# Designing a minibinder against Mycolicibacterium DNA ligase

The target is the ATP-dependent DNA ligase from Mycolicibacterium: MRATTEAVIVGAFAGHRGEVGTLVLAAHDEAGQLVLLGQVGTGFSGAERRRLATLLAGTEVSAPPVAVGASMSGVQWFKPRYVGEVAYREYHAGKGLRHASWKGLRSEPASGVCLPRDAGAAPG

The starting minibinder is: DLARFLRETRAEIRRSAGDPAALQRVIARRLDEIARAARAETDAHIRTFLREMAEDGGEALEDVKRDPSKLARMARVLEHDLTMLLDELAWPNS

Co-folded model of the target and the binder:
Amino acid sequence: MRATTEAVIVGAFAGHRGEVGTLVLAAHDEAGQLVLLGQVGTGFSGAERRRLATLLAGTEVSAPPVAVGASMSGVQWFKPRYVGEVAYREYHAGKGLRHASWKGLRSEPASGVCLPRDAGAAPG
Amino acid sequence: DLARFLRETRAEIRRSAGDPAALQRVIARRLDEIARAARAETDAHIRTFLREMAEDGGEALEDVKRDPSKLARMARVLEHDLTMLLDELAWPNS
């Protein structure tokens, strides 16, 4: 059984037709800081990718709303307003979500979205 | 294996970037191979990733036939998807 978590949309890579390709996701840590959670690139219909692009277009920002590493080139960043749900196998801090799959937009407030359990703290 | 196939696919796309006709032919062939890999894949998540990559890529290829200027974007998106899947395959087994 795969776990699910709520996640704040903070960025996206463009898809083939200018729609959303891959979403960049965030959640709040125990200190209340918005931090990277992972990415999700599958589980969308084409219509959903286009709808997300339209929705997110009004929230674009030039600077990432989370601390990012040097390798996050090519991402369009967004205000941390919209929340979705993703299924995943495990979460590892510093690496992200394993096998993430998009499950849809949710109406939960972004401020209440917290990181899931960090499976990567245990030795592998 | 799948990881080798994906790395070879990404490398061939990169090598072909300077020749649009060759790039388009390479992408068309590799998308067919990705679709076949999806049908053979037993892991449900990996199968879904491969299937969506092949389906979305196939639609984009039709767009390129009508508008060749879209080829560069199609190649960039496919390369990104290949990189994501390779990263997922690099996770330790659990």
């Amino acid at each position: 059984m795969r776990a699910t978590t709520e996640a704040v949309i903070v960025g996206a890579f463009a898809g083939h037709r200018g729609e959303v390709g891959t979403l960049v996701l965030a959640a709040h840590d125990e200190a209340g800081q918005l931090v990277l959670l992972g990415q999700v690139g599958t589980g969308f219909s084409g219509a959903e990718r286009r709808r997300l692009a339209t929705l997110l277009a009004g929230t674009e920002v030039s600077a990432p709303p989370v601390a990012v590493g040097a390798s996050m080139s090519g991402v369009q960043w967004f205000k941390p307003r919209y929340v979705g749900e993703v299924a995943y196998r495990e979460y590892h801090a510093g690496k992200g979500l394993r096998h993430a799959s998009w499950k849809g937009l949710r109406s939960e407030p972004a401020s209440g979205v917290c990181l899931p359990r960090d499976a990567g703290a245990a030795p592998g | 294996d799948l990881a080798r196939f994906l790395r070879e696919t990404r490398a061939e796309i990169r090598r072909s970037a300077g020749d649009p006709a060759a790039l388009q032919r390479v992408i068309a062939r590799r998308l067919d191979e990705i679709a076949r890999a999806a049908r053979a894949e037993t892991d449900a998540h990996i199968r879904t990733f491969l299937r969506e990559m092949a389906e979305d890529g196939g639609e984009a290829l039709e767009d390129v036939k009508r508008d060749p200027s879209k080829l560069a974007r199609m190649a960039r998106v496919l390369e990104h998807d290949l990189t994501m899947l390779l990263d997922e395959l690099a996770w330790p087994n659990s």

All structures and binding changes described here are a computational model's predictions, not measurements.

## Helix 3 and the surface around target H16

What does T48A + L78A do, shortening side chains in the binder's helices 3 and 4? Predicted binding is essentially unchanged, so the starting design remains the baseline, the best design so far. Binder position 48 only grazes target T42 with either side chain, and position 78 gives up a marginal contact with target H16. Neither original side chain seems to contribute much to the interface.

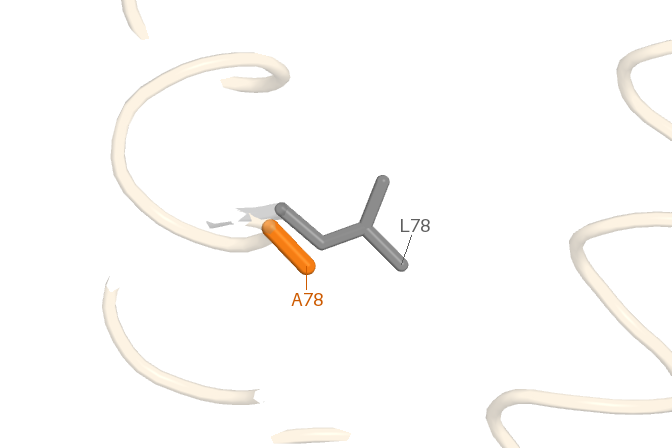
L78A is shown with the old side chain in gray and the new one in orange, while target residues, blue in other close-ups, are too distant to appear. Here and below, any dashes link polar atoms that lie close in one sampled model; some don't hold up in repeat predictions, and the text doesn't count them.

What about G57A, which adds a methyl group to helix 3? The edit is predicted to improve binding and joins the baseline. Like the glycine, A57 only brushes target H16, though elsewhere binder R73 trades packing against H16 for a hydrogen bond to the backbone of target G15. Alanine favors a helix more than glycine does, so the benefit may come from a steadier helix 3.

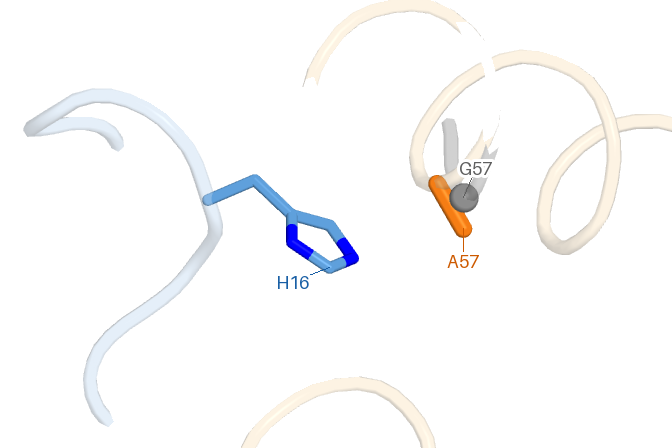
G57A is shown beside target H16.

How does the new baseline respond to I46V + A60I, both in helix 3? Predicted binding is greatly reduced, and the pair is dropped. Binder position 46 loses its faint contact with target H99. A60 rests against target H16, whereas the larger isoleucine finds no lasting partner. A branched side chain may fit poorly there, although this round cannot separate the two edits.

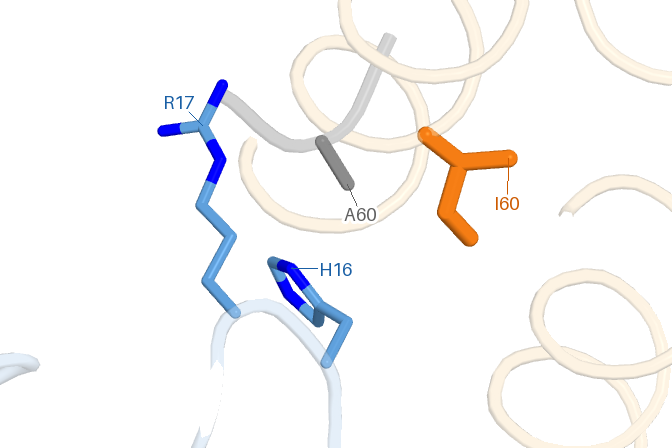
A60I is shown with target H16 and R17.

What happens with A60Q alone, a polar and more flexible choice? It is predicted to destabilize the complex severely, so A60 stays. The glutamine still lies against target H16, but binder E59 loses its salt bridge to target R17. That loss hardly explains so large an effect; a reasonable inference is that the space beside H16 suits a small side chain.

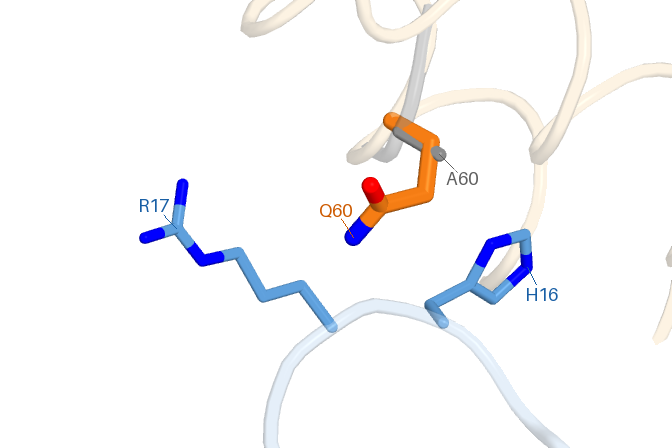
A60Q is shown with target H16 and R17.

## The region of target T42, H99 and T22

Where does H45Y + K70E lead, with a larger ring in helix 3 and a reversed charge in helix 4? This variant is expected to be a stronger binder and becomes the baseline. Binder H45 leans on target H99, while tyrosine reaches both H99 and target T42. Binder K70 has no regular partner, and E70 just reaches target R17. Broader aromatic packing and a negative charge near arginine could both help, but neither is tested alone.

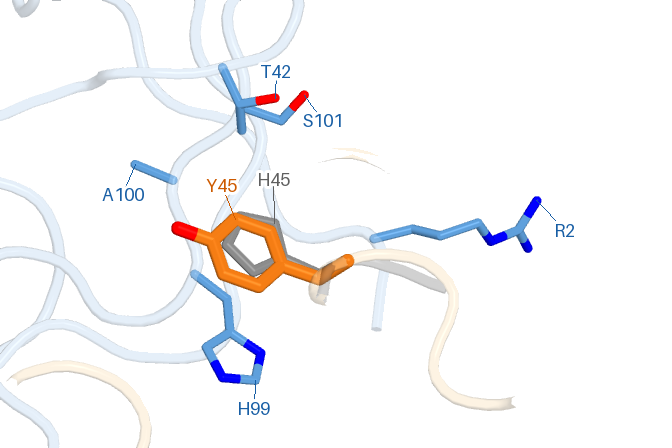
H45Y is shown among target R2, T42, H99, A100 and S101.

One turn along helix 3, what comes of F49Q? The edit is predicted to impair binding and is set aside. Glutamine actually sits more firmly against target T42 than phenylalanine does in this comparison. However, binder E52 loses its hydrogen bond to the backbone of target G43, and binder M84 parts from target V40. The ring may help position its neighbors more than its own light contact suggests.

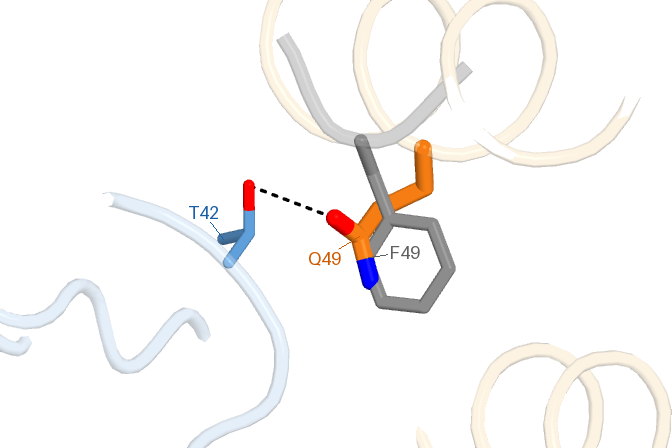
F49Q is shown next to target T42.

How does H80R, a longer and positively charged side chain in helix 4, fare? Predicted binding stays about level, and the baseline keeps H80. The histidine lies against target F13 and T22 and hydrogen-bonds to T22, while arginine retains only the F13 packing. The bond to T22 therefore appears dispensable, at least when arginine takes the place.

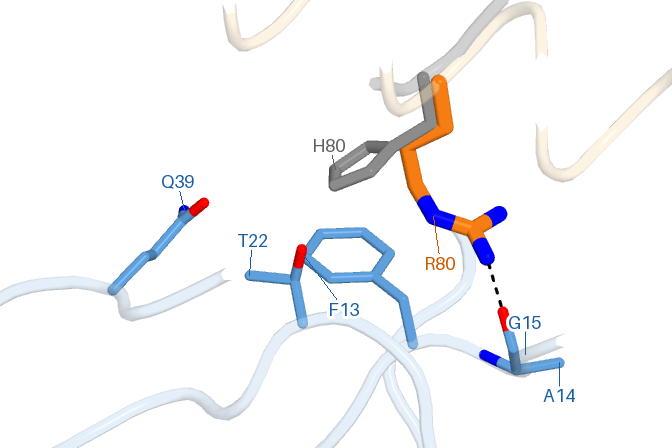
H80R is shown with target F13, A14, G15, T22 and Q39.

What if aromatic residues in helices 3 and 4 change together, in Y45K + W91Y? The result is expected to be a much weaker binder and is discarded. In the baseline, binder Y45 covers target T42 and H99, and binder W91 nestles among target H92, K95, L97 and R98. The variant cannot be placed reliably on the target, so its contacts are unknown. Lost aromatic surface at either site could be responsible.

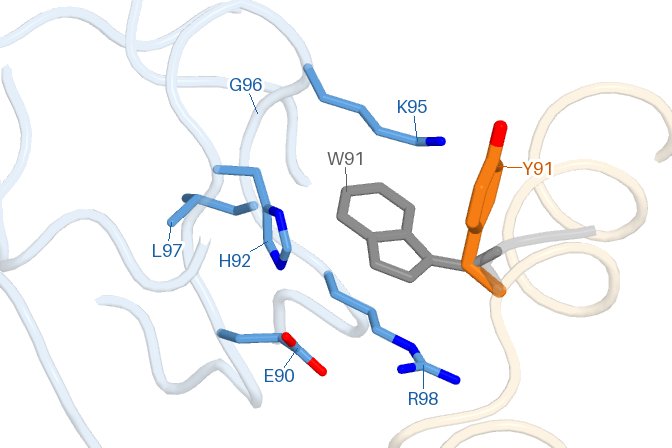
W91Y is shown with the variant laid onto the earlier design's pose, among target E90, H92, K95, G96, L97 and R98.

And Y45P + D56F, both within helix 3? Predicted binding falls sharply, leaving the baseline as it is. Proline removes the ring that meets target T42 and H99, and phenylalanine replaces an aspartate lying at the fringe of target H16 and R49. Again, no trustworthy arrangement of the complex emerges. Proline could disturb the helix, or the new ring could suit its polar surroundings poorly.

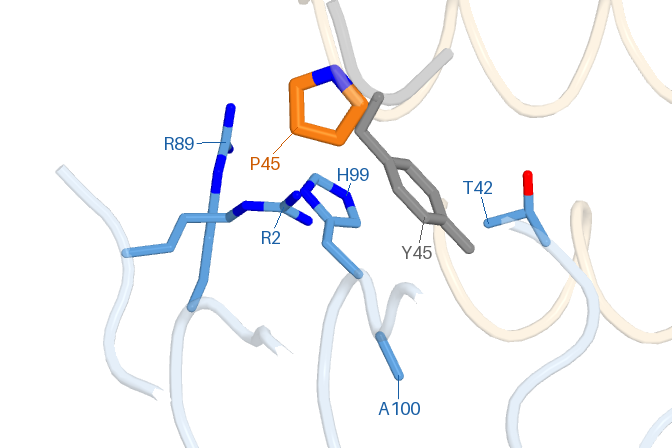
Y45P is shown with target R2, T42, R89, H99 and A100.

## The binder's C-terminal end and the middle of helix 3

What does P92D bring to the end of helix 4? It is predicted to stabilize the complex and is carried forward. Proline only skims target K95 and R98, whereas aspartate forms a salt bridge with R98. The backbones of binder W91 and S94 also gain hydrogen bonds to target K95. An acid complements this basic patch, and removing proline may let the tail settle against it.

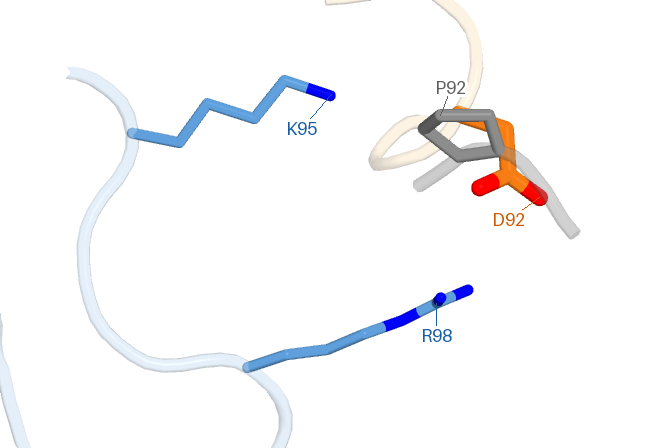
P92D is shown with target K95 and R98.

Does D56Q, which removes a charge from helix 3, make a difference? Predicted binding is about the same, so D56 remains. Its salt bridge with target R49 gives way to hydrogen bonds from glutamine to R49 and to the backbone of target F44. A neutral polar residue seems to serve about as well here as an acid.

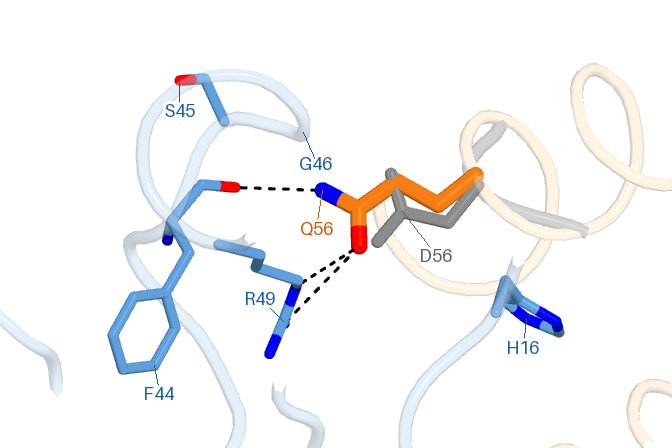
D56Q is shown with target H16, F44, S45, G46 and R49.

Next door, what is the effect of A57S? The predicted stability of the complex hardly moves, and the baseline retains alanine. Both side chains make only glancing contact with target H16. Binder E59 and D63 lose their salt bridges to target R17 while binder D67 gains one, which suggests that this arginine can accept different acidic partners.

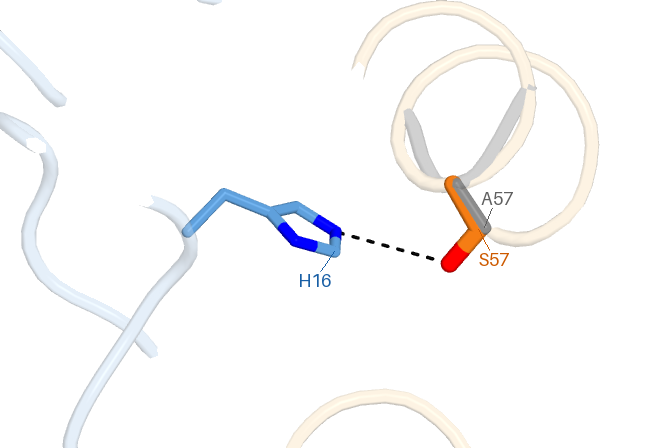
A57S is shown beside target H16.

How does A60L + S94P turn out, with one edit in helix 3 and one in the terminal loop? The pair is predicted to impair binding and is not kept. Despite its size, leucine makes less contact with target H16 than alanine does, and proline loses the backbone hydrogen bond from binder S94 to target K95. Either could matter, though the result agrees with a preference for a small residue at binder position 60.

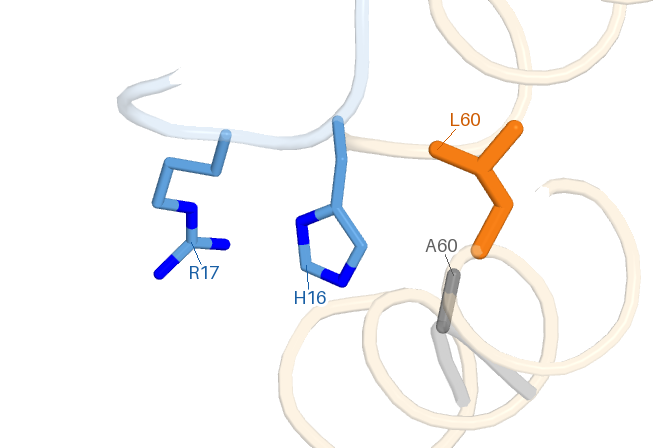
A60L is shown with target H16 and R17.

What follows from D92T, a neutral polar residue at the end of helix 4? Predicted binding is reduced, so aspartate stays. Threonine loses the salt bridge to target R98 and merely grazes target K95, and the backbone hydrogen bonds from binder W91 and S94 to K95 disappear. These are the contacts that arrive with P92D, so that gain probably depends on the aspartate and not simply on removing proline.

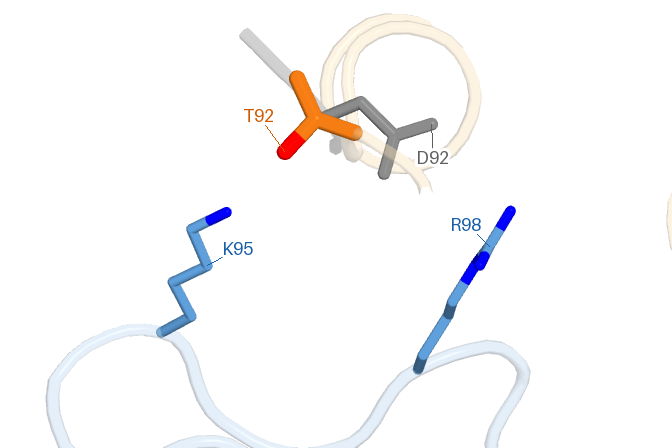
D92T is shown with target K95 and R98.

Does it matter if D63E lengthens an acid in helix 3? There is no appreciable change in predicted binding, and D63 is retained. Aspartate forms a salt bridge with target R17, while glutamate simply rests against it. As in the A57S round, the exact pairing around this arginine appears flexible.

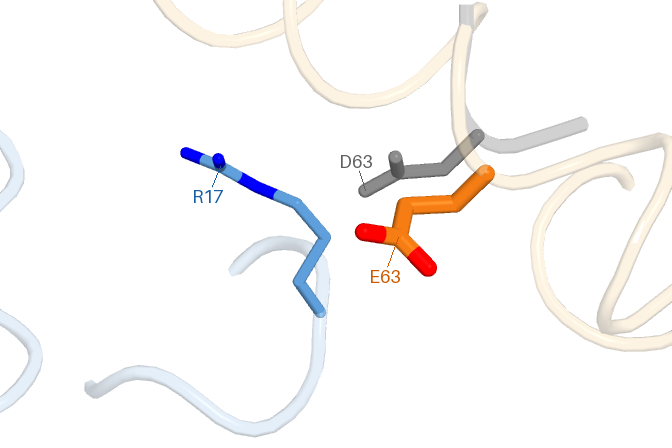
D63E is shown next to target R17.

## Along the faces of helices 3 and 4

What happens when V77L + H80R enlarges residues on successive turns of helix 4? The pair is predicted to destabilize the complex and is left behind. Leucine keeps valine's contacts with target G15 and H16. Arginine stays against target F13 but exchanges target T22 for a hydrogen bond to the backbone of target A14. Meanwhile, binder R73 and M74 come away from H16. Since H80R alone is neutral on an earlier baseline, crowding by leucine, or by the combination, is a plausible cause.

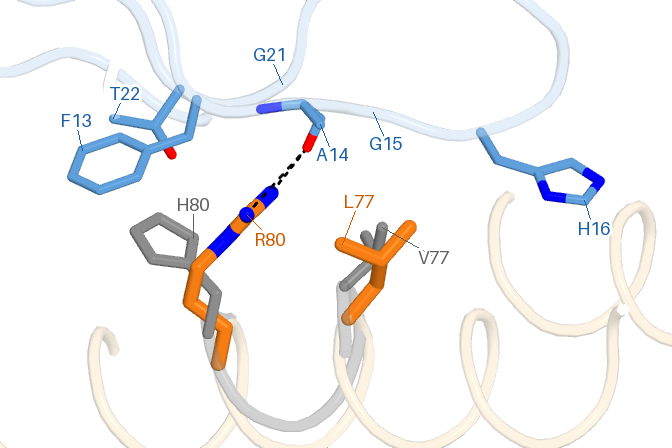
V77L + H80R is shown with target F13, A14, G15, H16, G21 and T22.

What about D56N in helix 3, which keeps aspartate's shape without its charge? Predicted binding is effectively unchanged, and so the baseline stands. The salt bridge to target R49 is lost, and asparagine only brushes R49 and target H16. With no new hydrogen bond to compensate, this round suggests that the bridge contributes little.

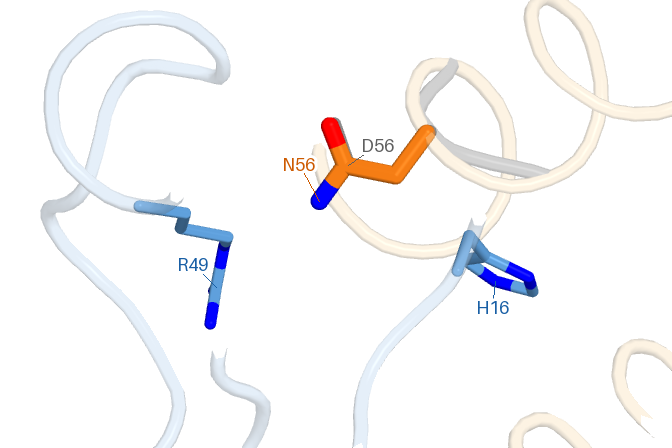
D56N is shown with target H16 and R49.

How does E52N compare, placing the same amide one turn earlier? This design is expected to be a weaker binder, so E52 stays. Glutamate lies against target T42 and hydrogen-bonds both to it and to the backbone of target G43. Asparagine keeps only the bond to T42, probably because it is too short to do more. Binder D56 also loses its bridge to target R49, though the D56N round makes that a less likely cause.

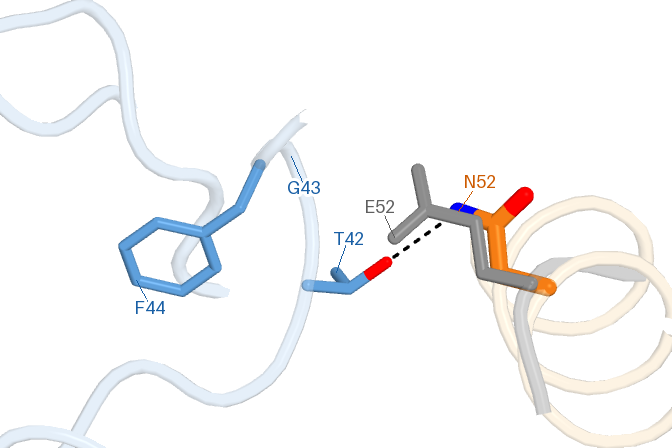
E52N is shown with target T42, G43 and F44.

What does W91Y + D92S do at the end of helix 4? It is predicted to impair binding, and neither edit is adopted. Binder W91 spreads across target E90, H92 and K95 through R98, whereas tyrosine holds only R98. Serine replaces the R98 salt bridge with a hydrogen bond to target H99, and the binder's backbone bonds to K95 vanish. The smaller ring and the missing charge may both contribute, in unknown shares.

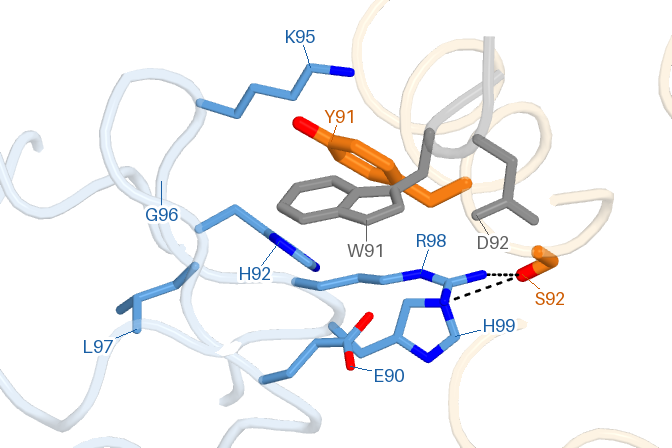
W91Y + D92S is shown with target E90, H92 and K95 through H99.

## The interface as a whole

The best design carries H45Y + G57A + K70E + P92D. Its interface is modelled with confidence, and it is expected to be a much stronger binder than the starting design.

Its sequence is: DLARFLRETRAEIRRSAGDPAALQRVIARRLDEIARAARAETDAYIRTFLREMAEDAGEALEDVKRDPSELARMARVLEHDLTMLLDELAWDNS

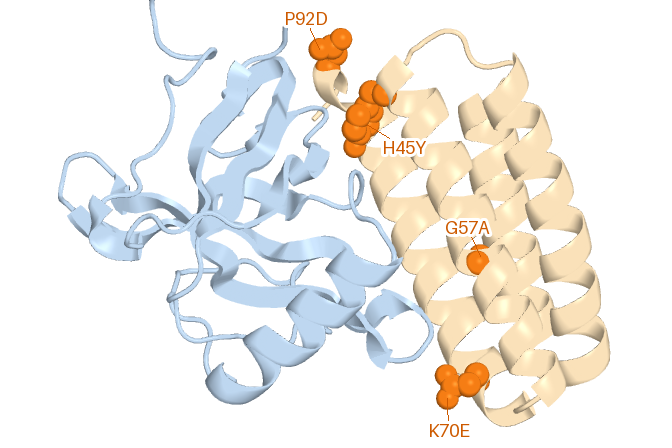
The final complex is shown with the target in pale blue, the binder in pale orange and the side chains that differ from the start as orange spheres.

On the binder's helix 3, the predictions favor tyrosine at 45 across target T42 and H99, although its benefit is seen only together with K70E. They also favor phenylalanine at 49, glutamate at 52 reaching target T42 and G43, alanine or serine over glycine at 57, and a small alanine at 60 against target H16.

On helix 4, they favor aspartate at 92 facing target R98, with the neighboring backbone free to bond to target K95. Binder W91 provides broad aromatic packing and binder V77 fits against target G15 and H16, though the support for each comes from paired edits. Binder M84 and E88 also line the interface, but their preferences are untested.

There is latitude for an amide at binder position 56, glutamate at 63, or arginine alone at 80. The predictions argue against enlarging position 60, shortening E52, neutralizing D92, or giving up the aromatic side chains at 45, 49 and 91 for smaller or more polar ones.